Biochemist: The target is the L-Asc family PTS system IIB component from Dielma fastidiosa.

Target sequence: MLKVMVACGNGMGSSMLIKMKVEAIFKKHQVEAQIDHTSVGDAISSAANYDIILCPLSFEGSFNQGGKTQVIGLQNVLSEAEITEKLKNASIL

Starting antibody Fv, numbered sequentially along each chain: VH: QVQLQQSGAELVRPGTSVKVSCKASGYISKDDSIEWIKQRPGQGLEWIGVIFPYYDDPNYNEKFRVKATLTADKSSSTAYMQLSSLTSDDSAVYFCARLDRGYWGQGTLVTVSA VL: DIVMTQAAPSVPVTPGESVSISCRSSKSLRIVSGGFNLFWFLQRPGQSPQVLIYRGTVRFSGVPDRFSGSGSGTAFTLRISRVEAEDVGVYYCMQNQNLPITFGSGTRLEIK

Predicted starting complex, target first:
């Protein structure tokens, strides 16, 4: 089961909507995942617990990318099309 | 530091509409959101919905889908909630909030009275 | 919708003593990194709610360390040690696991 973090803004209203979109995408592609959400700051400190981080593109470089955790920056965090495309390009879907 | 300033109390008649404003001090980025919460006397808190002001993209609690309309003007950093077809059940204090930052506006009392 | 239950409408406490306020969720709020998608708020008389605890256990900035949160997936506790007069108000739990966001019914802290 994949462990996914959605990091956006200050964690609650914005990241919850993005999490909901990501859950729908994984369900459509029959990929089992646990998807959490939080602020970018909290996500940086907890990143090592996750297989995948989805965040705004402007924050992609703030994450340590040396471990197993794959960081995917999004230009439009609300775009289902962009999220799906980038997950496919990363061989997650 | 971000603060939320809401418009003043409203006394309105049944069947009319009211529009409550919520001005955020500071910059509204594309990943910021503003949420609206209802509190009736003796009742708990009910989440009405959320809007991303940059995208003008609201999401509603199903209970409020037809009652409330959320809009925003990112140039003035202001969110709006319009309540339509008012009844006495709509009499409440309405808060705007940045729940992701733990900030709440001061609340706007709406009283629907014949 | 996730139902949040605060069974006690009020809890009395003697100033200087400790009190616990309970909240339950209809679904697990546990997250991978530890903690929970759960907030605690205090609404003092005549004021807007203010956040005390986020992620079930983490104190918000400026909140005294006599406030602490704990949980076990669907059962959550806010503990207040050395209760002071300024702690009077209604305490709400709130989940942010799923939309719509939902709140408990509130627990009033009463000082005797």
């Amino acid at each position: 089961m994949l462990k996914v973090m959605v990091a956006c803004g200050n964690g609650m209203g914005s990241s919850m909507l993005i999490k909901m979109k990501v859950e729908a995408i994984f369900k459509k592609h029959q990929v089992e995942a646990q998807i959490d959400h939080t602020s970018v700051g909290d996500a940086i400190s907890s990143a090592a617990n996750y297989d995948i981080i989805l965040c705004p593109l402007s924050f992609e470089g703030s994450f340590n990318q040396g471990g197993k955790t794959q960081v995917i920056g999004l230009q439009n965090v609300l775009s289902e099309a962009e999220i799906t495309e980038k997950l496919k390009n990363a061989s997650i879907l | 530091q971000v603060q939320l300033q809401q418009s003043g109390a409203e006394l309105v008649r049944p069947g009319t509409s009211v529009k409550v404003s919520c001005k955020a001090s500071g910059y509204i980025s594309k990943d910021d959101s503003i949420e609206w919460i209802k509190q009736r006397p003796g009742q708990g808190l009910e989440w009405i919905g959320v809007i991303f002001p940059y995208y003008d993209d609201p999401n509603y609690n199903e209970k409020f889908r037809v009652k409330a309309t959320l809009t925003a003007d990112k140039s003035s950093s202001t969110a709006y909630m319009q309540l339509s077809s008012l009844t006495s059940d709509d009499s409440a204090v309405y808060f705007c909030a940045r729940l992701d930052r733990g900030y709440w506006g001061q609340g706007t009392l709406v009283t629907v009275s014949a | 919708d996730i139902v949040m239950t605060q069974a006690a409408p009020s809890v009395p406490v003697t100033p200087g003593e400790s009190v616990s306020i309970s909240c339950r969720s209809s679904k697990s709020l546990r997250i991978v990194s530890g903690g929970f998608n759960l907030f605690w708020f205090l609404q003092r008389p005549g004021q807007s709610p203010q956040v005390l605890i986020y992620r079930g256990t983490v104190r918000f900035s400026g909140v005294p360390d006599r406030f602490s949160g704990s949980g076990s997936g669907t059962a959550f506790t806010l503990r207040i040690s050395r209760v002071e007069a300024e702690d009077v108000g209604v305490y709400y739990c709130m989940q942010n696991q799923n939309l719509p966001i939902t709140f408990g019914s509130g627990t009033r802290l009463e000082i005797k």

Structural biologist: Every structure here is computed, and each change is judged by how a prediction model rates the interface, so nothing is measured.

Biochemist: The first step is H:L99D, in CDR-H3, where the leucine rests against the target's M12. What happens?

Structural biologist: Predicted affinity holds level, so the starting design remains the reference. The aspartate leaves M12 and hydrogen-bonds to the backbone of G13 and to S14. Polar bonds may roughly repay the lost hydrophobic contact.

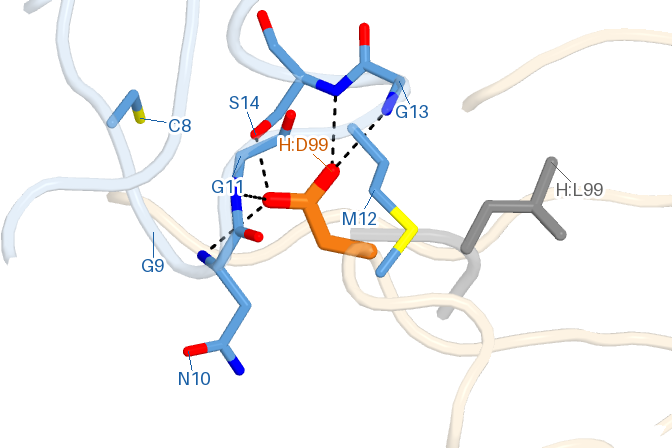
H:L99D near target M12, G13 and S14, with the old side chain in gray, the new one in orange and target residues in blue. Here and below, any dashes link polar atoms that lie close in one sampled model; the text follows the consensus of the predictions, so the two can differ.

Biochemist: What about H:R98T/L:V32K? H:R98 has no lasting target contact, while L:V32, in CDR-L1, lies against K3, Q34, D36, N49 and Y50 and bonds to D36 through its backbone.

Structural biologist: The pair is about as likely to bind as the reference, by the model, and is not kept. H:T98 also stays off the target. The lysine retains only K3 and the backbone bond to D36, and the contacts don't explain why that loss costs so little.

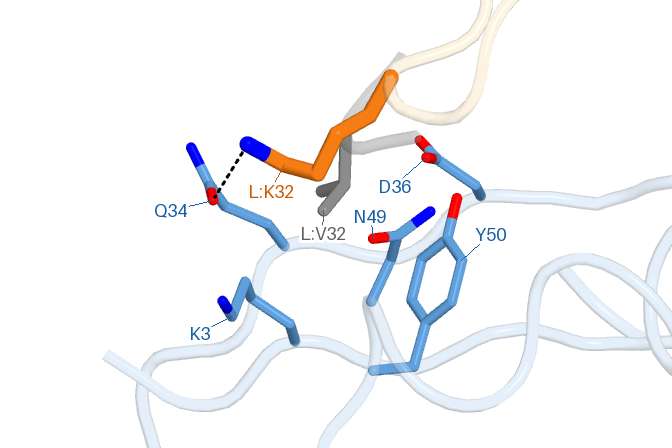
L:V32K with target K3, Q34, D36, N49 and Y50.

Biochemist: L:I101 in CDR-L3 touches the target's M16. How does L:I101V fare?

Structural biologist: It is predicted to leave binding much as it is, and the isoleucine stays. Valine still reaches M16, so the extra carbon seems dispensable.

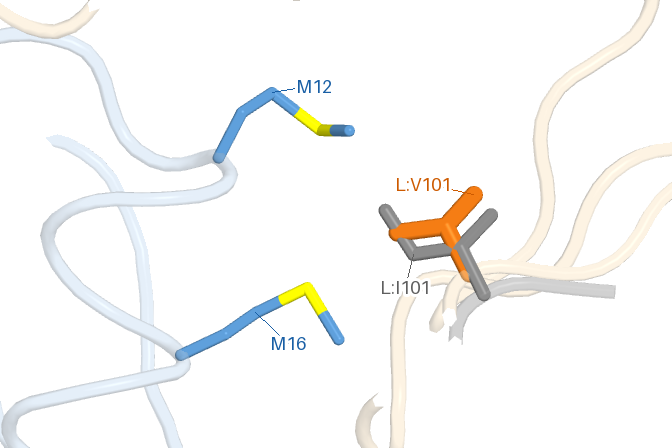
L:I101V beside target M12 and M16.

Biochemist: H:F52Y adds a hydroxyl to a CDR-H2 ring that sits against S14, L17 and L78.

Structural biologist: Predicted affinity hardly moves, and the reference stands. Tyrosine keeps L17 and L78 but loses S14. The hydroxyl finds no hydrogen-bond partner on the target, so it apparently has little to offer.

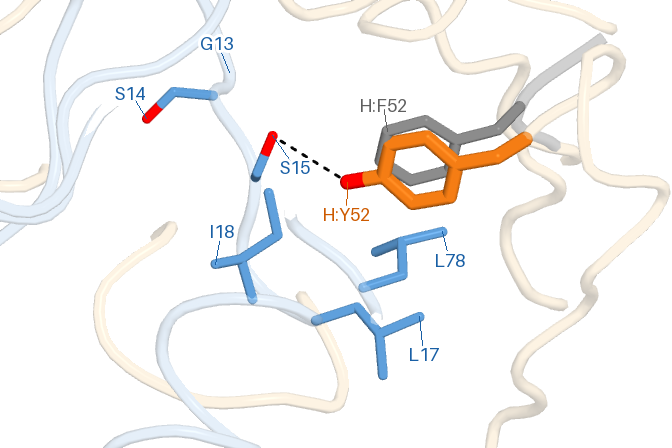
H:F52Y with target S14, L17 and L78.

Biochemist: And L:N96F? This CDR-L3 asparagine touches M12 and M16, and its backbone bonds to H37 of the target.

Structural biologist: That design is expected to be a weaker binder and is dropped. Phenylalanine preserves those contacts and adds packing against H37, so no lost contact accounts for the result. Perhaps the ring is too bulky for a spot that suits a small polar residue.

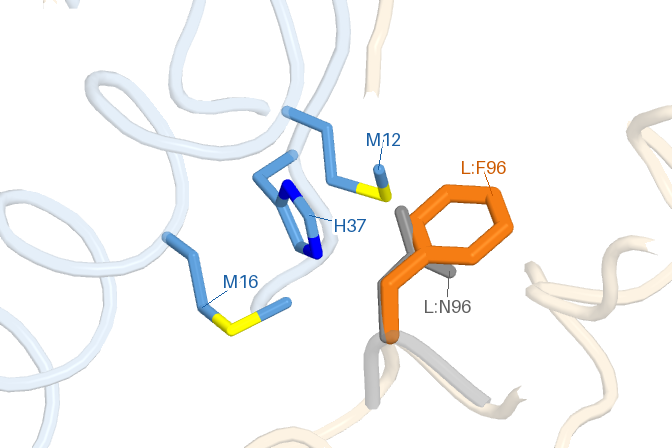
L:N96F with target M12, M16 and H37.

Biochemist: Now L:V32I, lengthening the valine that meets K3, Q34, D36, N49 and Y50.

Structural biologist: Predicted affinity rises, and this becomes the reference. Isoleucine gives up N49 but holds the others, including the backbone bond to D36. It has no new partner, so my inference is that the larger branched side chain fits more snugly against the target's strands and the ring of Y50.

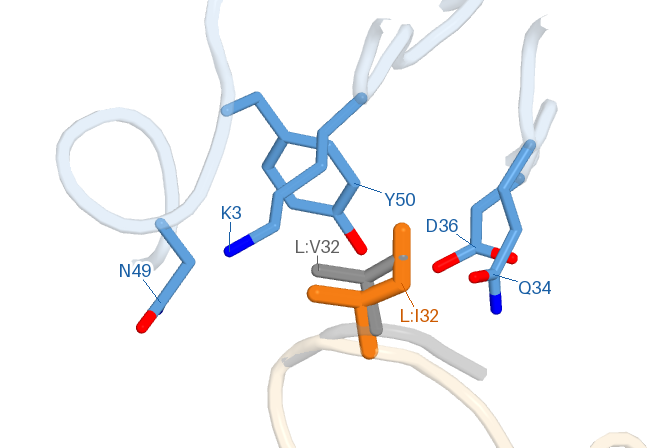
L:V32I among target K3, Q34, D36, N49 and Y50.

Biochemist: What does L:N96D do to the asparagine's contacts with M12, M16 and H37?

Structural biologist: The design is no more or less likely to bind, by the model, so asparagine stays. Aspartate keeps the methionine contacts and the backbone bond, and also leans on H37. Its near-identical size may matter more than its charge.

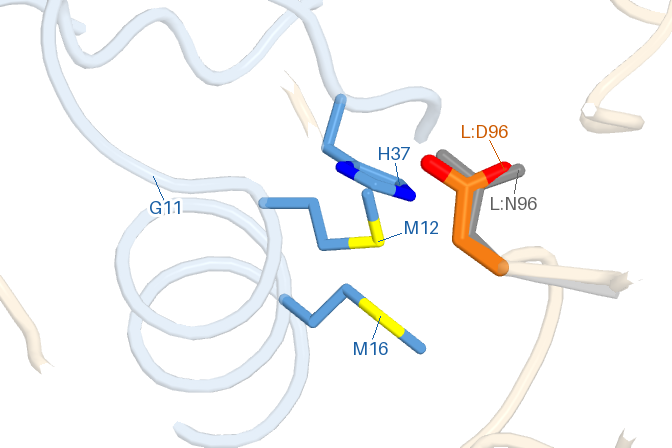
L:N96D near target G11, M12, M16 and H37.

Biochemist: Take H:S33L/L:F39V. The CDR-H1 serine only grazes N10, G13 and S14, and the CDR-L1 phenylalanine lies against M12.

Structural biologist: Together they are predicted to diminish binding, and neither is retained. Leucine presses on G13 and S14, while valine scarcely reaches M12. H:L99 also loses M12, and H:D100 loses N10. Crowding at the start of the target's helix or thinner packing around M12 could be responsible, but this step cannot separate them.

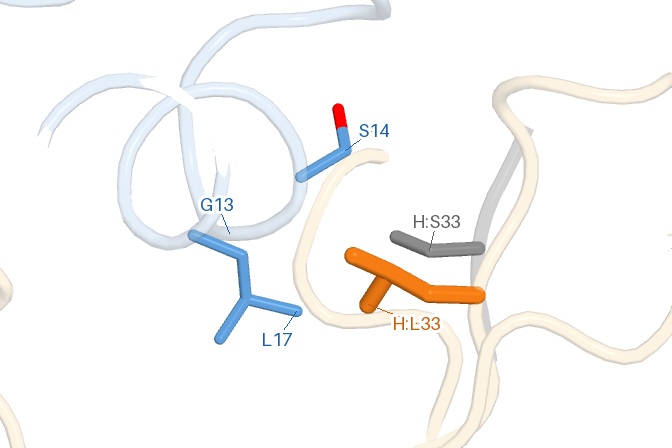
H:S33L beside target G13, S14 and L17.

Biochemist: How about H:D57E/L:L99F? In the reference, the CDR-H2 aspartate touches L78, and the CDR-L3 leucine touches M16 and L17.

Structural biologist: This one is expected to be a stronger binder, and both changes enter the reference. The longer glutamate forms a salt bridge with K21 while still touching L78. Phenylalanine offers a broader hydrophobic surface to M16 and L17 on the same helix. Either could help, and since they arrive together, neither can take the credit.

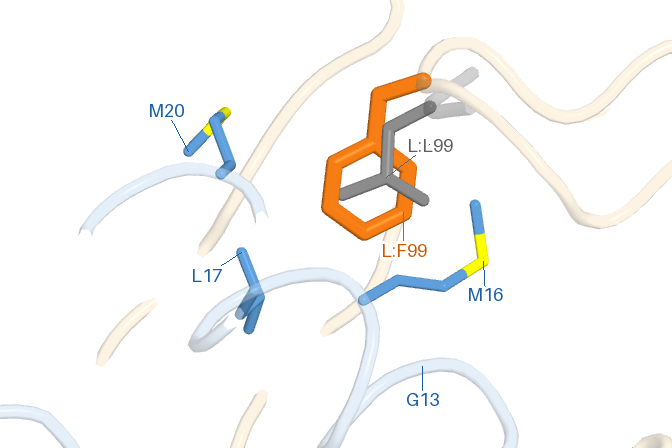
L:L99F with target M16, L17 and M20.

Biochemist: Then comes H:D31L/L:N37Q. H:D31, in CDR-H1, contacts C8 and G9, hydrogen-bonds to the G9 backbone, and uses its own backbone to bond to S14. L:N37, in CDR-L1, just brushes the target's H37.

Structural biologist: Predicted affinity is essentially unchanged, so the pair is set aside. Leucine trades the hydrogen bonds for nonpolar contact with C8, P56 and V77. Glutamine reaches H37, packing against it and bonding to its backbone. The gains and losses may cancel.

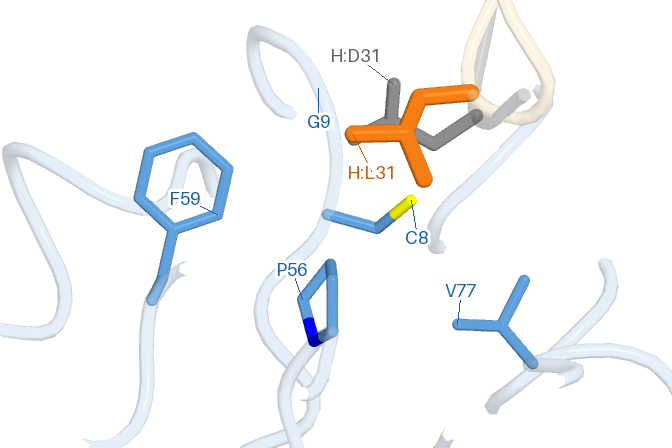
H:D31L with target C8, G9, P56 and V77.

Biochemist: What of L:N96D on the present reference, where the asparagine touches M12 and its backbone bonds to H37?

Structural biologist: Again it is predicted neither to boost nor to diminish binding, and it is not adopted. Aspartate keeps both interactions, which fits the idea that either small polar residue serves here.

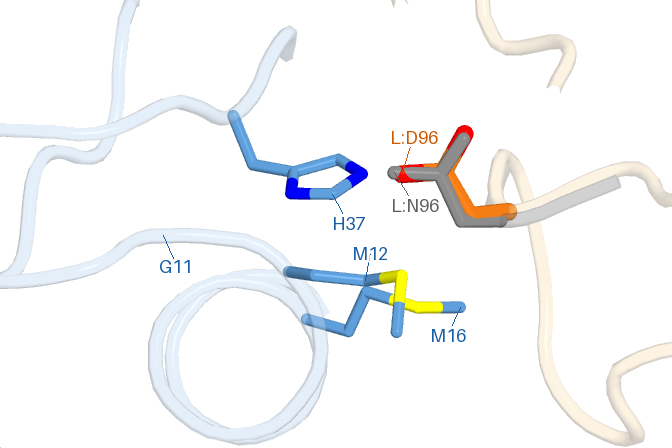
L:N96D with target G11, M12, M16 and H37.

Biochemist: And L:F39V alone, removing the ring that sits against M12?

Structural biologist: The expected binding is comparable, and phenylalanine stays. This time valine does reach M12, so the ring seems unnecessary. That casts suspicion on H:S33L in the earlier pair, although the reference has changed since then.

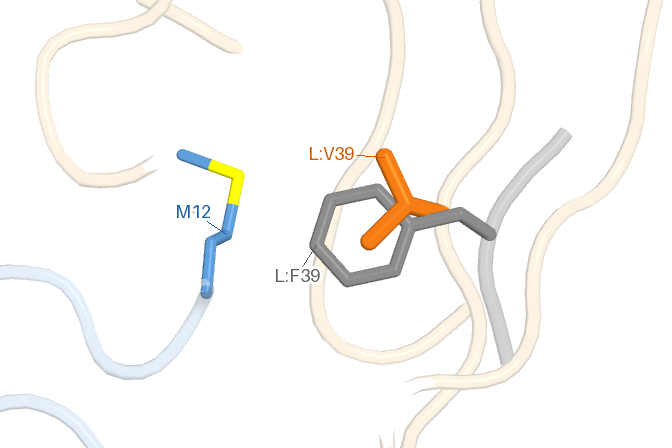
L:F39V next to target M12.

Biochemist: Consider H:S33K/L:I32S. The serine makes only glancing contact with G13 and S14. The isoleucine lies against K3, Q34, D36 and Y50, with its backbone bonded to D36.

Structural biologist: Predicted affinity falls sharply, and the pair is discarded. Lysine pushes up against G13, and nearby H:F52 loses G13 while H:K30 loses its bond to Q75. L:S32 keeps Y50 and the backbone bond, but replaces the other packing with hydrogen bonds to Q34 and D36. Those may be a poor substitute for a larger side chain, or the lysine may crowd the helix. Both may contribute.

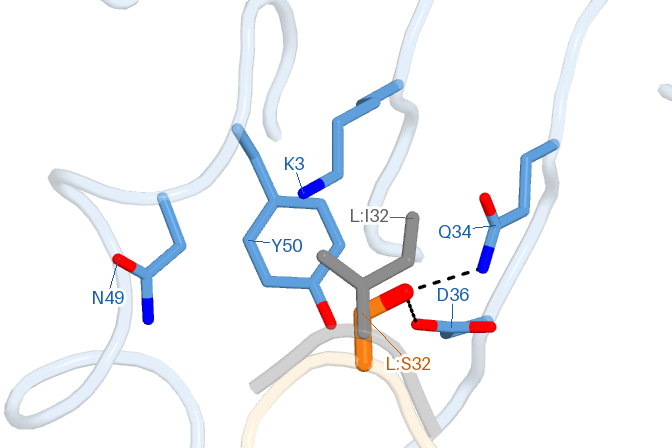
L:I32S with target K3, Q34, D36 and Y50.

Biochemist: H:R101D reverses a charge in CDR-H3, where the arginine touches N10.

Structural biologist: By the model, the chance of binding stays about the same, and the reference is unchanged. Aspartate makes no persistent target contact, but neighbouring H:D100 gains a backbone bond to N10. That may compensate, or the arginine may contribute little to begin with.

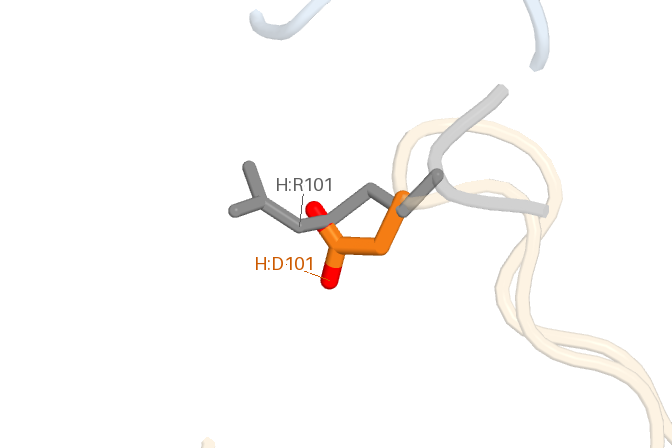
H:R101D, with no target residue close enough to be drawn.

Biochemist: What does H:D31I do, given the aspartate's contacts with C8 and G9 and its backbone bond to S14?

Structural biologist: The design is expected to bind about equally well, so aspartate remains. Isoleucine keeps C8 and the S14 bond but lets go of G9, and H:K30 loses its bond to Q75. As the leucine variant suggested, this position seems not to need an acid.

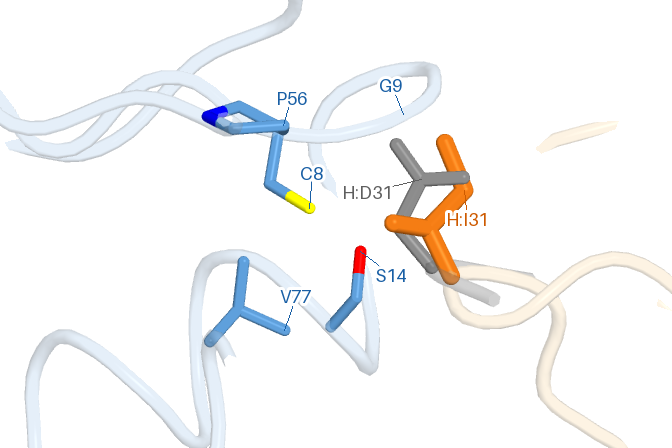
H:D31I with target C8, G9, S14, P56 and V77.

Biochemist: Next door is H:K30Y. The lysine hydrogen-bonds to the backbone of Q75.

Structural biologist: There is no real shift in predicted affinity, and the change is left out. Tyrosine makes no stable contact with the target. A bond from a flexible lysine to a loop is probably worth little when water can take its place.

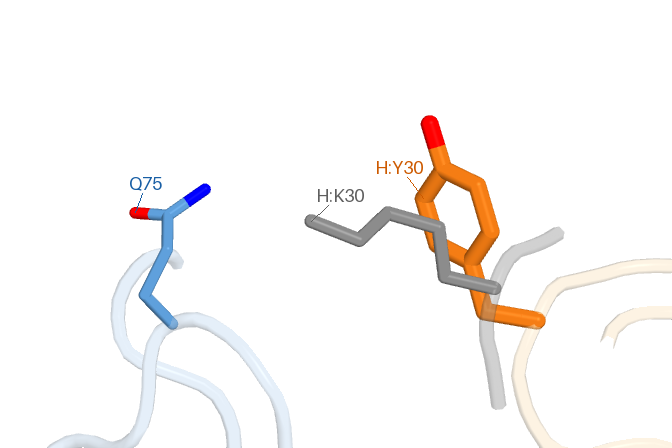
H:K30Y near target Q75.

Biochemist: And L:N37S, shortening the asparagine that only skims the target's H37?

Structural biologist: It is less likely to bind, by the model, so asparagine is retained. Serine loses touch with the target, although L:N98 gains a bond to K19 and L:F99 reaches M20. Those contacts don't explain the decline. Since glutamine was tolerated in a pair, an amide here may help support CDR-L1.

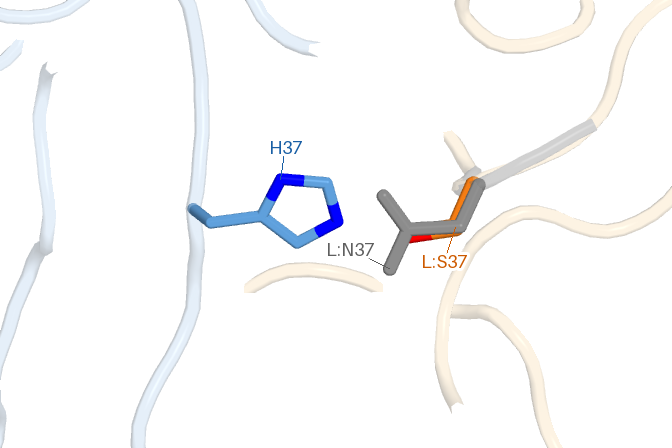
L:N37S near target H37.

Biochemist: What about H:F52V? In this reference the ring lies against G13, S14 and L17.

Structural biologist: It is predicted to boost binding and becomes the reference. Valine leaves those residues and touches L78, while H:S33 now settles against G13. Removing the ring may let the heavy chain sit more comfortably on the helix, which would also fit tyrosine bringing no gain.

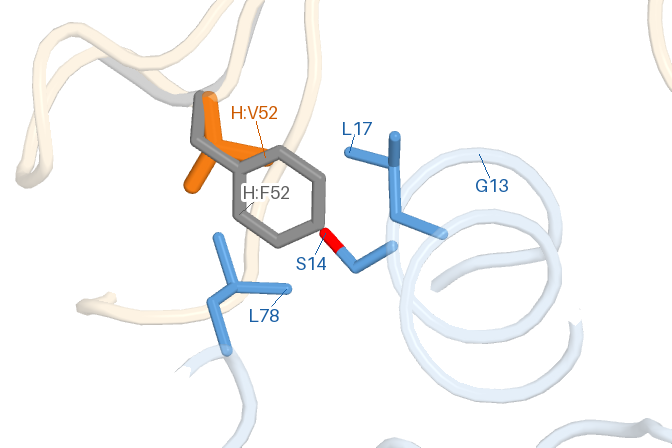
H:F52V with target G13, S14, L17 and L78.

Biochemist: Which design comes out best overall?

Structural biologist: The one carrying H:F52V/H:D57E/L:V32I/L:L99F. It is expected to be a much stronger binder than the starting design, and its interface is predicted with confidence.

Final sequence: VH: QVQLQQSGAELVRPGTSVKVSCKASGYISKDDSIEWIKQRPGQGLEWIGVIVPYYDEPNYNEKFRVKATLTADKSSSTAYMQLSSLTSDDSAVYFCARLDRGYWGQGTLVTVSA VL: DIVMTQAAPSVPVTPGESVSISCRSSKSLRIISGGFNLFWFLQRPGQSPQVLIYRGTVRFSGVPDRFSGSGSGTAFTLRISRVEAEDVGVYYCMQNQNFPITFGSGTRLEIK

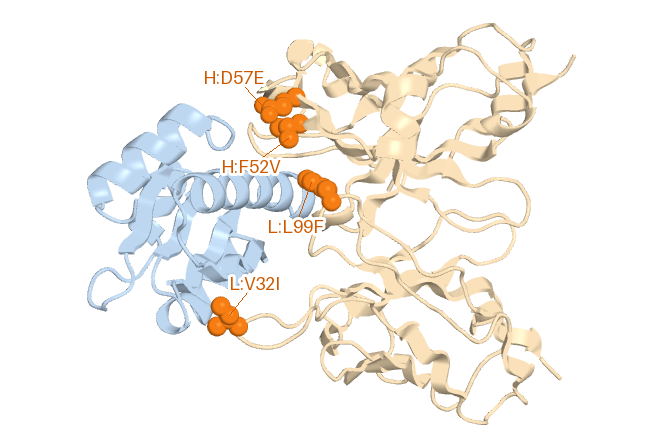
The whole final complex, with the target in pale blue, the binder in pale orange and the side chains that differ from the start as orange spheres.

Biochemist: So what does this target want from a binder?

Structural biologist: The predictions favor nonpolar cover for the helix that carries M12, M16 and L17. H:L99, L:F39, L:M94 and L:N96 gather around M12, while L:F99 covers M16 and L17, and L:I101 meets M16. Several of these tolerate a single replacement. On the heavy-chain side, the preference is for a compact valine at H:52, against L78. Glutamate at H:57 reaches K21, though its predicted benefit is shown only together with L:F99.

At the patch formed by K3, Q34, D36 and Y50, isoleucine is the best residue tried at L:32. Backbone bonds from L:32 to D36, L:96 to H37 and L:97 to K19 line the modelled interface, and L:R55 keeps a salt bridge to D42 whose value is untested. The predictions favor a small polar residue at L:96 and an amide at L:37, and are fairly indifferent to the changes tried at H:30, H:31 and H:101.

They argue against phenylalanine at L:96 and serine at L:37. Large residues at H:33, facing G13, and serine at L:32 are also best avoided, though that evidence comes only from paired changes. Extra contacts alone do not reliably raise predicted affinity here, and a good fit in size seems to count for more.